Student: The target is the toxin CcdB from Sphingomonas.

Target sequence: MAQFDVYRVPSTGGLAVDVQSDLLNHLRTRLVIPLLEGTDSDWPMPRLAPKVEVDGKLFTLATPFMIGVPLAELGGVAGSLSGQGYEIMAAVDVLLTGI

Starting minibinder: SLDALEKAIEHLEASGGDPEKSREGERYFREFEKDIEAEENRKIKFLMTAQRGTLAALIAARDPRVRARLVHQAKLAYEWLEHLIAKQ

Structure prediction before any mutation:
């Protein structure tokens, strides 16, 4: 369990990236952002909704849908987005601060 | 249809955290929960479920600054969800 791990979400069959600080790993919830595949999920605000790559496949970061999820609702780790951590946190900053 | 979600956001924003003014927003929130259960598109349902969590947090929040951030997030997510549904 590390920041920017990508989880499978069994209830939806989708993917979500963990954006929660590793300093908060003792909590029973994780703050996650859904990953949406395909062009049908494009959003016209690219800084808020950047493209990310998991296992060679492109997804759109659905930042406005950021939500805390109980650990029991998360499945296995499907990859890591730690290489795009700066871009992901910049999108979160746009959501929270507007900058 | 996202009518219940839109009305829930509007009424919960207008209530300002006052429990006496939140009844209409909470009624629309429960209608939105039924819309989630009826939704057959798994991608849309996933996003609606996340949106539900944002509204639940807004219902519980008392601090005006926390409420303002949750309203902002809810409105952005609503616009994105409406965009996705229009593309179906």
């Amino acid at each position: 369990m590390a920041q920017f791990d990508v989880y499978r979400v069994p209830s939806t069959g989708g993917l979500a990236v963990d954006v929660q600080s590793d300093l908060l790993n003792h909590l029973r919830t994780r703050l996650v952002i859904p990953l949406l595949e395909g062009t049908d999920s494009d959003w016209p605000m690219p800084r808020l909704a950047p493209k990310v790559e998991v296992d060679g496949k492109l997804f759109t970061l659905a930042t406005p849908f950021m939500i805390g999820v109980p650990l029991a609702e998360l499945g296995g780790v499907a990859g890591s987005l730690s290489g795009q951590g700066y871009e992901i946190m910049a999108a979160v900053d746009v959501l929270l601060t507007g900058i | 249809s996202l009518d219940a979600l839109e009305k829930a956001i509007e009424h919960l924003e207008a209530s300002g955290g006052d429990p006496e003014k939140s009844r209409e927003g909470e009624r629309y929130f429960r209608e939105f929960e039924k819309d989630i259960e009826a939704e057959e598109n798994r991608k849309i349902k996933f996003l609606m479920t996340a949106q539900r969590g944002t509204l639940a947090a807004l219902i519980a929040a008392r601090d005006p600054r926390v409420r303002a951030r949750l309203v902002h997030q809810a409105k952005l997510a609503y616009e994105w969800l409406e965009h996705l549904i229009a593309k179906q």

All structures and binding outcomes here are computational predictions, and none has been measured.

What happens in the first round, with binder mutations A50->I and K87->G?

Tutor: The pair is predicted to be very damaging. Binder A50 originally rests against target F65, while K87 only grazes target D40. The mutant has no reliable bound structure, so crowding by the larger isoleucine is only a possibility.

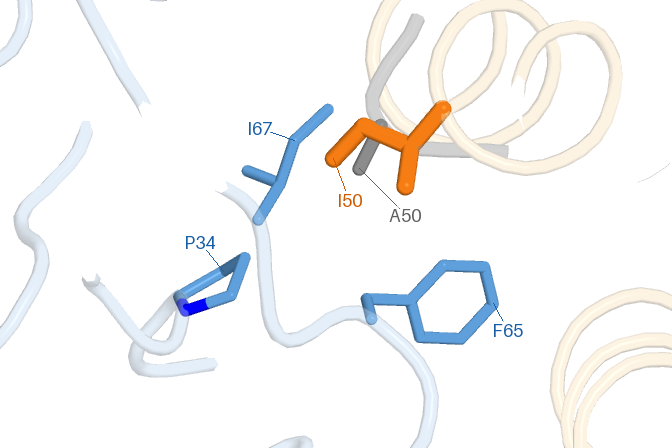
Binder A50->I beside target P34, F65 and I67, with the old side chain gray, the new one orange and target residues blue. Here and below, any dashes link polar atoms that lie close in one sampled model; some don't hold up in repeat predictions, and the text doesn't count them.

Student: What about L81->A with H83->Y?

Tutor: Predicted binding is much weaker. Tyrosine 83 keeps the histidine's contact with target W43 and adds P44, but alanine 81 loses the leucine's contact with target F65. Uncovering that hydrophobic ring may be costly, though either mutation could be responsible.

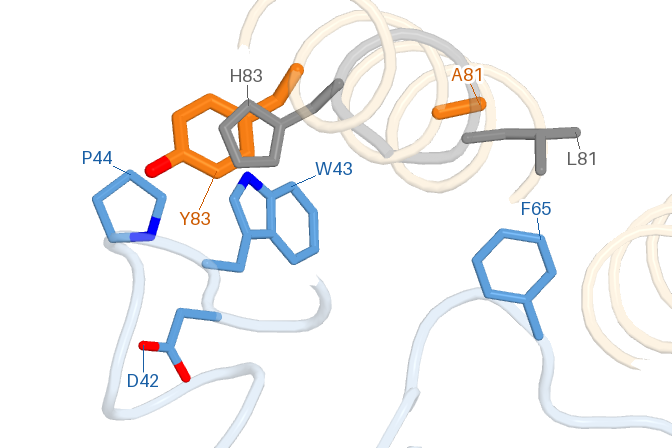
Binder H83->Y and L81->A with target D42, W43, P44 and F65.

Student: And F46->Y, A57->E and W80->F together?

Tutor: They are expected to enhance affinity, and this becomes the parent sequence. Tyrosine 46 stays against target T12, G14 and P34, trades V9 for L15, and hydrogen bonds to the L15 backbone, which a phenylalanine side chain cannot do. Glutamate 57 reaches target I67, where alanine has no stable contact. Phenylalanine 80 keeps target W43, P64 and F65, exchanging A49, T60 and A62 for L36. Binder Q51 also meets target F65. No single mutation can take the credit.

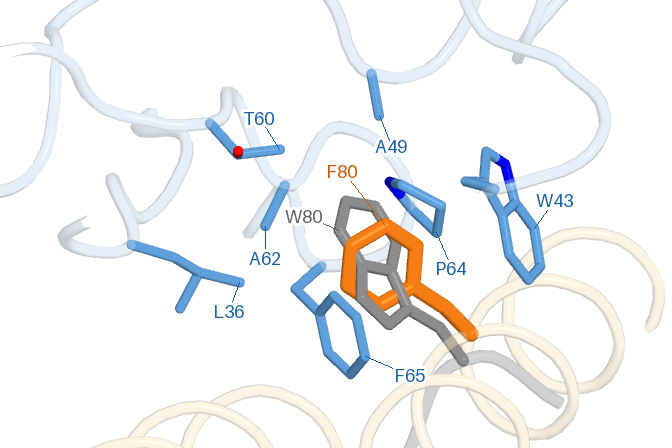
Binder W80->F among target L36, W43, A49, T60, A62, P64 and F65.

Student: How does that parent respond to F80->L and H83->Y?

Tutor: Predicted binding is weaker. Leucine 80 retains target W43 and P64 but loses L36 and F65, and binder Q51 also leaves F65. Tyrosine 83 adds target P44 and a hydrogen bond to the D42 backbone, while binder L84 and K87 gain contacts nearby. New contacts evidently don't guarantee a better design.

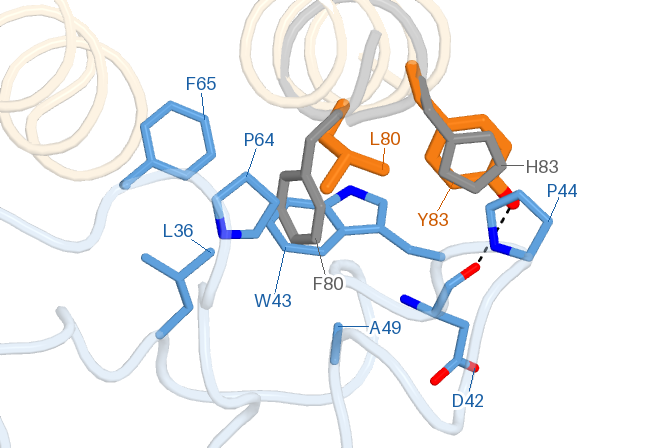
Binder F80->L and H83->Y near target L36, D42, W43, P44, P64 and F65.

Student: What do A50->G and E57->I do?

Tutor: They are expected to reduce affinity sharply. In the parent these positions touch target F65 and I67, respectively, but the mutant cannot be placed with confidence. Glycine removes a methyl group and tends to destabilize helices, so alanine may offer both fit and support in the binder's third helix.

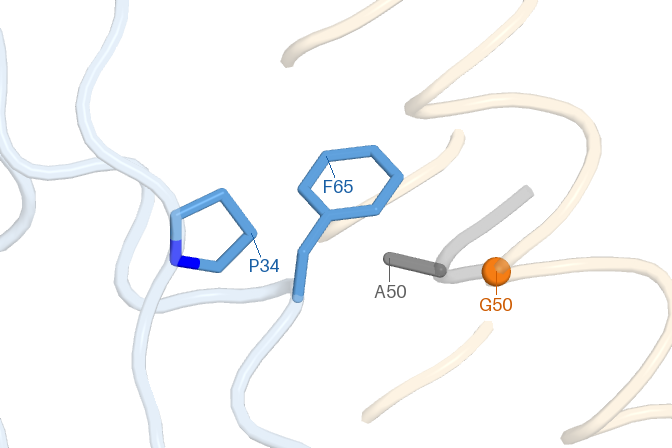
Binder A50->G next to target P34 and F65.

Student: And A50->E with L76->F?

Tutor: This pair is also predicted to be highly damaging. Binder A50 and L76 normally lie against target F65 and P64, and no dependable complex emerges after mutation. A charge probably suits that nonpolar patch poorly. Position 50 seems to prefer alanine, although every replacement comes with another mutation.

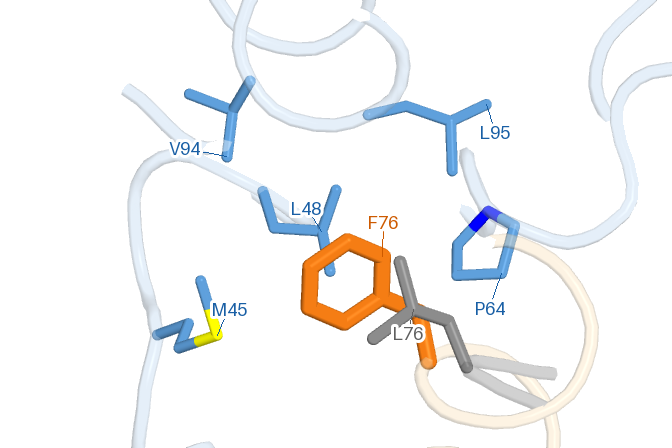
Binder L76->F with target M45, L48, P64, V94 and L95.

Student: What comes of R42->H and Q73->I?

Tutor: Predicted binding is far weaker, with no convincing bound arrangement. Binder R42 has no persistent contact in this parent, whereas Q73, on the fourth helix, touches target L95 and hydrogen bonds to the backbone of P64 and M66. Isoleucine's side chain cannot make those bonds, so it is the likelier cause.

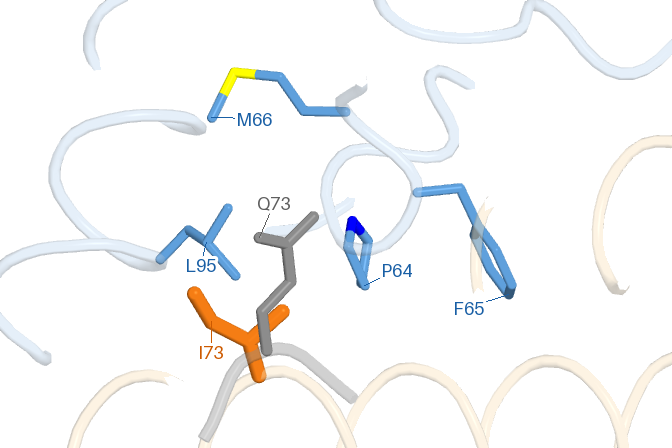
Binder Q73->I beside target P64, F65, M66 and L95.

Student: How about K43->Q and Y78->K?

Tutor: This round is predicted to be advantageous, and both mutations enter the parent sequence. Glutamine 43 preserves the lysine's contact with target L36 and its hydrogen bond to the E37 backbone, and now also nestles against E37. Position 78 has no lasting target contact either way. A closer fit at 43 is a plausible reason, but it isn't isolated.

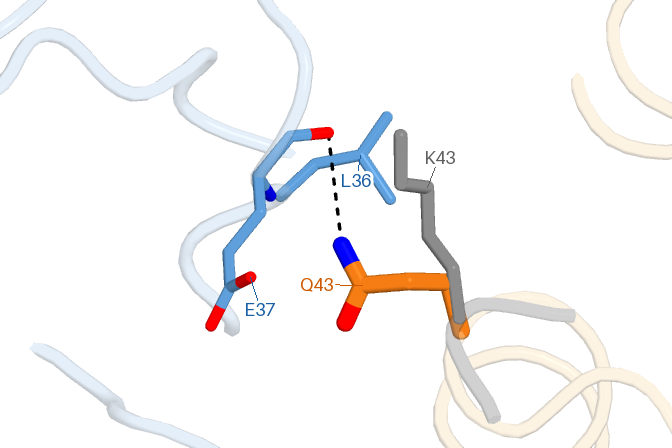
Binder K43->Q with target L36 and E37.

Student: What happens with L76->Y, L81->Y and K87->H?

Tutor: Affinity is expected to fall greatly. Tyrosine 76 keeps target P64 but swaps L48 for M45 and L95. Tyrosine 81 merely brushes target F65, and histidine 87 loses the salt bridge that lysine now makes with target D42. The rings may fit less well than the leucines, with the lost charge adding to the cost.

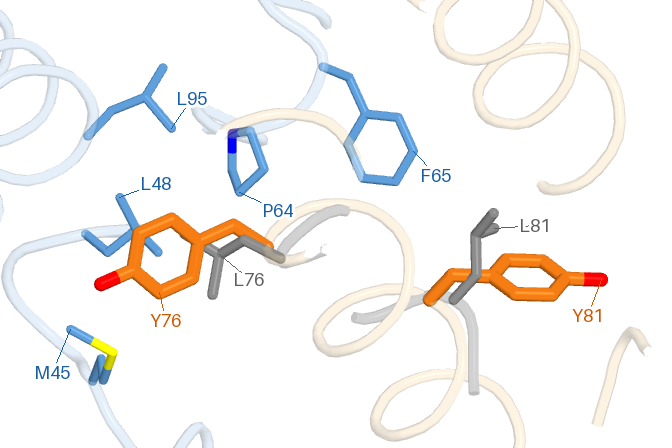
Binder L76->Y and L81->Y among target M45, L48, P64, F65 and L95.

Student: And L47->V, E57->R and L76->F?

Tutor: Together they are predicted to be strongly damaging. The shorter valine 47 holds target L36 and F65 but loses P34. Phenylalanine 76 keeps target L48 and shifts from P64 to L95, which binder Q73 stops touching. Binder R57 and H72 gain hydrogen bonds to the backbone of target G68 and L95, respectively, apparently too little to offset the disturbed packing.

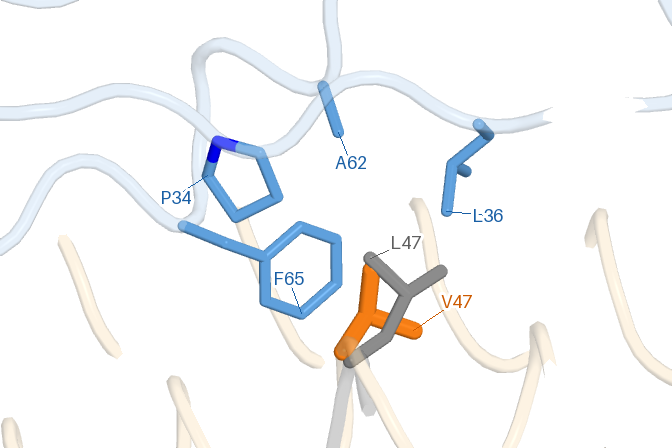
Binder L47->V near target P34, L36, A62 and F65.

Student: What about V66->A and I85->K?

Tutor: They are predicted to be tolerated, with binding about unchanged, and the parent sequence stays as it is. Neither position consistently touches the target before or after, which probably explains it.

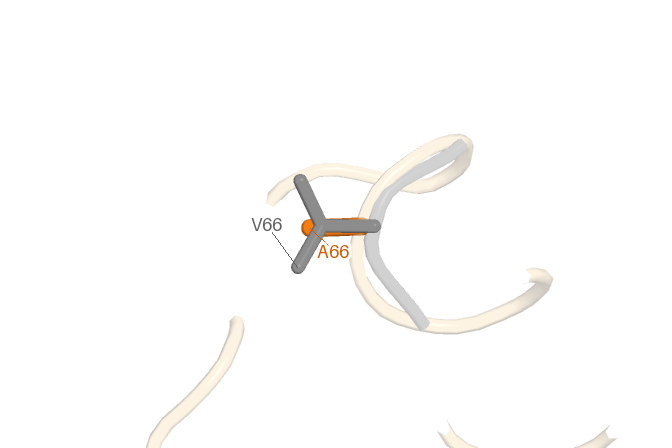
Binder V66->A, with no target residue close enough to draw.

Student: How do Y46->L and K87->H fare?

Tutor: They are expected to reduce affinity. Leucine 46 keeps target T12 and P34 but loses G14 and L15, including the backbone hydrogen bond. Histidine 87 gives up the salt bridge to target D42 and only skims S41, while binder Q51 leaves target F65. These losses seem to outweigh new hydrogen bonds from binder R42 and H72 to the target backbone.

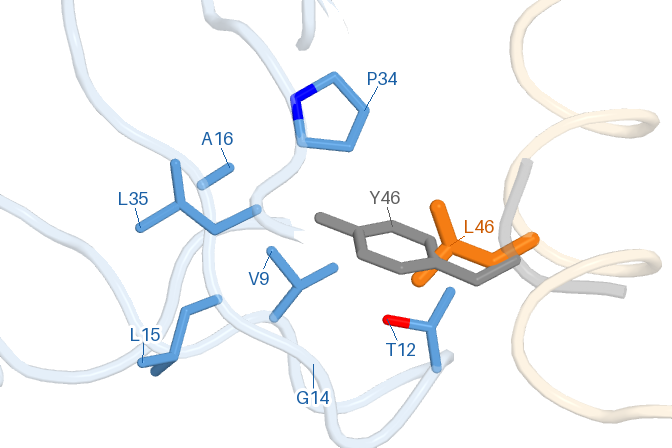
Binder Y46->L beside target T12, G14, L15 and P34.

Student: What follows from L76->A, L81->I and K87->L?

Tutor: The combination is predicted to be severely damaging. In the parent, L76 sits against target L48 and P64, L81 against target F65, and K87 pairs with target D42. Alanine has less reach and leucine cannot form a salt bridge, but without a trustworthy model of the mutant complex, the cause remains uncertain.

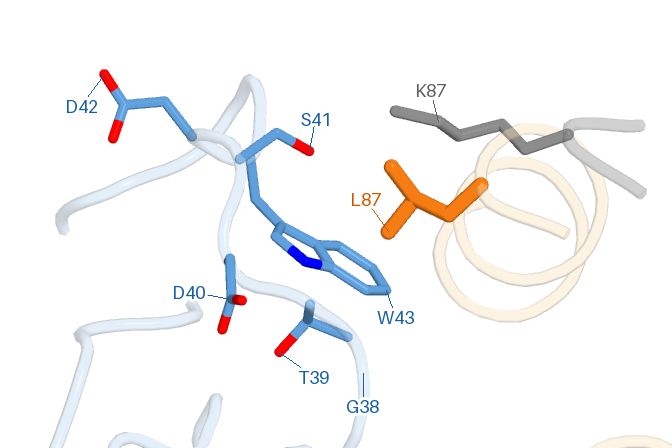
Binder K87->L near target D40, S41, D42 and W43.

Student: And R42->N with Y46->W?

Tutor: Predicted binding is weaker. Position 42 hardly engages the target in either form. Tryptophan 46 still touches target T12 and P34 and bonds to the L15 backbone, but trades packing against G14 and L15 for V9. The bond alone appears insufficient, and ring shape may matter too.

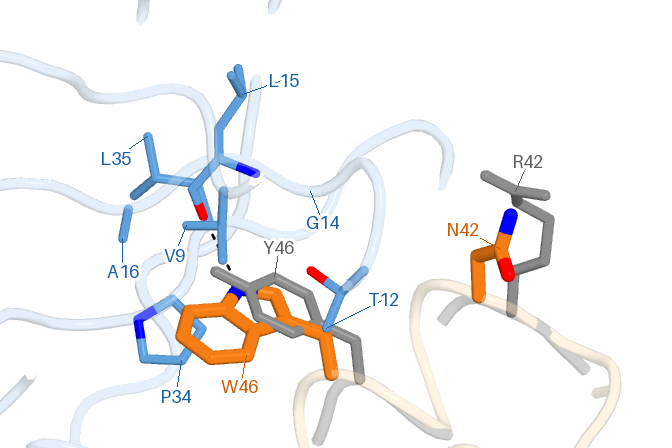
Binder Y46->W and R42->N with target V9, T12, G14, L15 and P34.

Student: What do Y46->H and A56->R do?

Tutor: They are expected to enhance affinity, and both join the parent sequence. Histidine 46 keeps target T12, G14 and P34 and the L15 backbone bond, exchanges L15 packing for V9, and adds a hydrogen bond to T12. A compact ring with two nitrogens may suit this partly polar site. Position 56 makes no stable target contact before or after, though an indirect contribution remains possible.

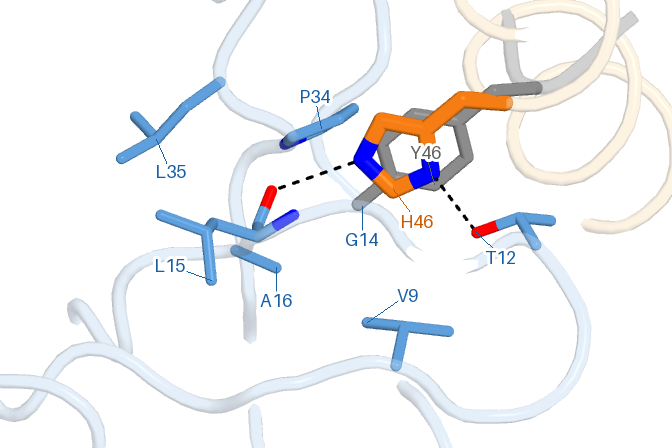
Binder Y46->H among target V9, T12, G14, L15 and P34.

Student: How about H46->F and L76->A?

Tutor: This pair is predicted to be damaging. Phenylalanine 46 keeps the histidine's packing partners and adds target L15, but loses both hydrogen bonds. Alanine 76 retains target P64 and trades L48 for M45. Binder T49, Q51 and E57 also lose contacts. Packing alone may not satisfy position 46, though the smaller residue at 76 could matter as much.

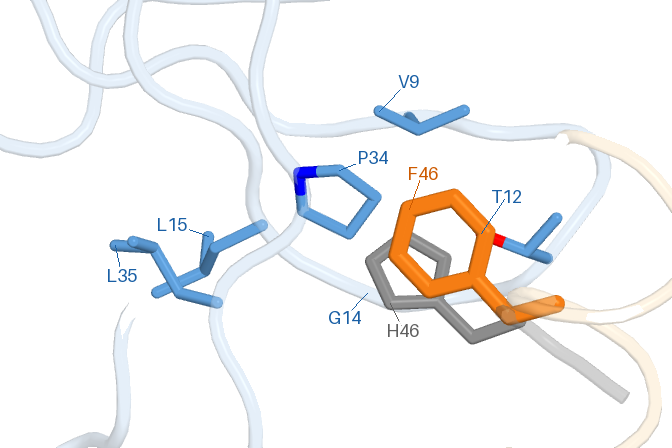
Binder H46->F beside target V9, T12, G14, L15 and P34.

Student: What happens with E79->A and F80->L?

Tutor: Predicted binding is about the same, and the parent sequence is retained. Position 79 has no regular target contact in either form. Leucine 80 loses target A49 and P64 but holds W43 and F65. In the earlier F80->L round it loses F65, which might explain the different outcomes, although the parent and accompanying mutation differ too.

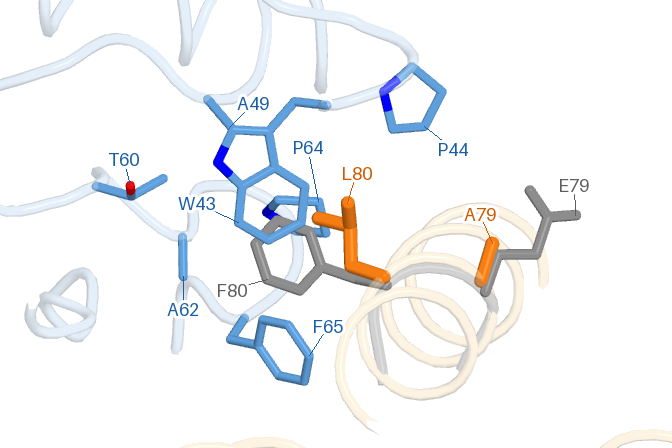
Binder F80->L and E79->A with target W43, A49, P64 and F65.

Student: And H46->L with H83->E?

Tutor: A large drop in affinity is expected. Leucine 46 touches only target T12 and P34, losing V9, G14 and both hydrogen bonds. Glutamate 83 keeps target W43 but moves from D42 to P44, perhaps repelled by the aspartate. Binder L47 and F80 each gain a contact, while T49, Q51 and E57 lose theirs. Both mutations may contribute.

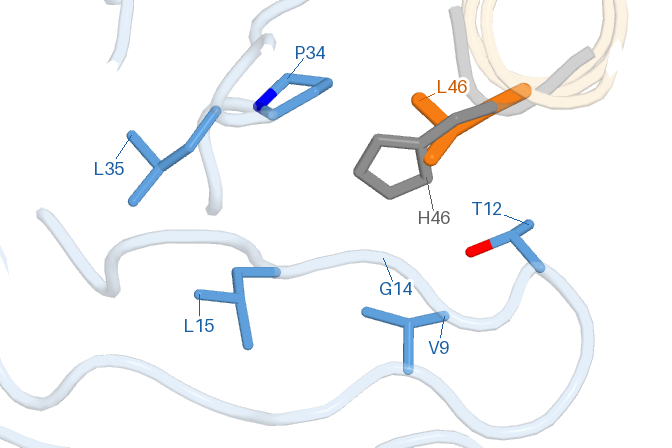
Binder H46->L near target V9, T12, G14, L15 and P34.

Student: Which design is best overall?

Tutor: The one carrying K43->Q, F46->H, A56->R, A57->E, Y78->K and W80->F. Its predicted binding is far stronger than that of the starting design, and its interface is modelled with confidence.

Final sequence: SLDALEKAIEHLEASGGDPEKSREGERYFREFEKDIEAEENRQIKHLMTAQRGTLRELIAARDPRVRARLVHQAKLAKEFLEHLIAKQ

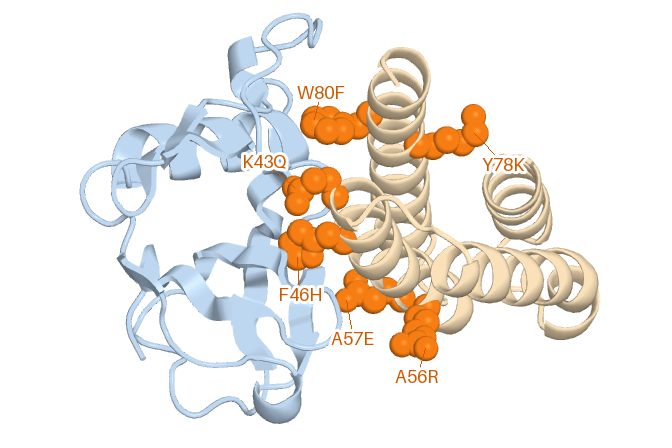
The whole final complex, with the target pale blue, the binder pale orange and side chains that differ from the start as orange spheres.

Student: So what does this target want from a binder?

Tutor: The predictions favor a snug, mostly nonpolar surface on the binder's third and fourth helices. Binder L47, A50, Q51, A77, F80 and L81 surround target F65, while binder L76 covers target L48 and P64. Alanine appears best at 50 and leucine at 47, 76 and 81. Position 80, which also meets target W43, suits phenylalanine, with leucine tolerated in one setting.

Around that core, they favor well-placed polar groups: histidine at 46 for target T12 and the L15 backbone, glutamine at 73 for the target's P64 and M66 backbone, and glutamine at 43 for its E37 backbone. Binder H83 lies against target D42 and W43, and binder K87 forms salt bridges with target D40 and D42.

They disfavor resizing or charging position 50, replacing those leucines with rings or shorter side chains, removing hydrogen bonding at 46 or 73, tryptophan at 46, tyrosine or glutamate at 83, and losing the positive charge at 87. Because every round combines mutations, each preference is an inference.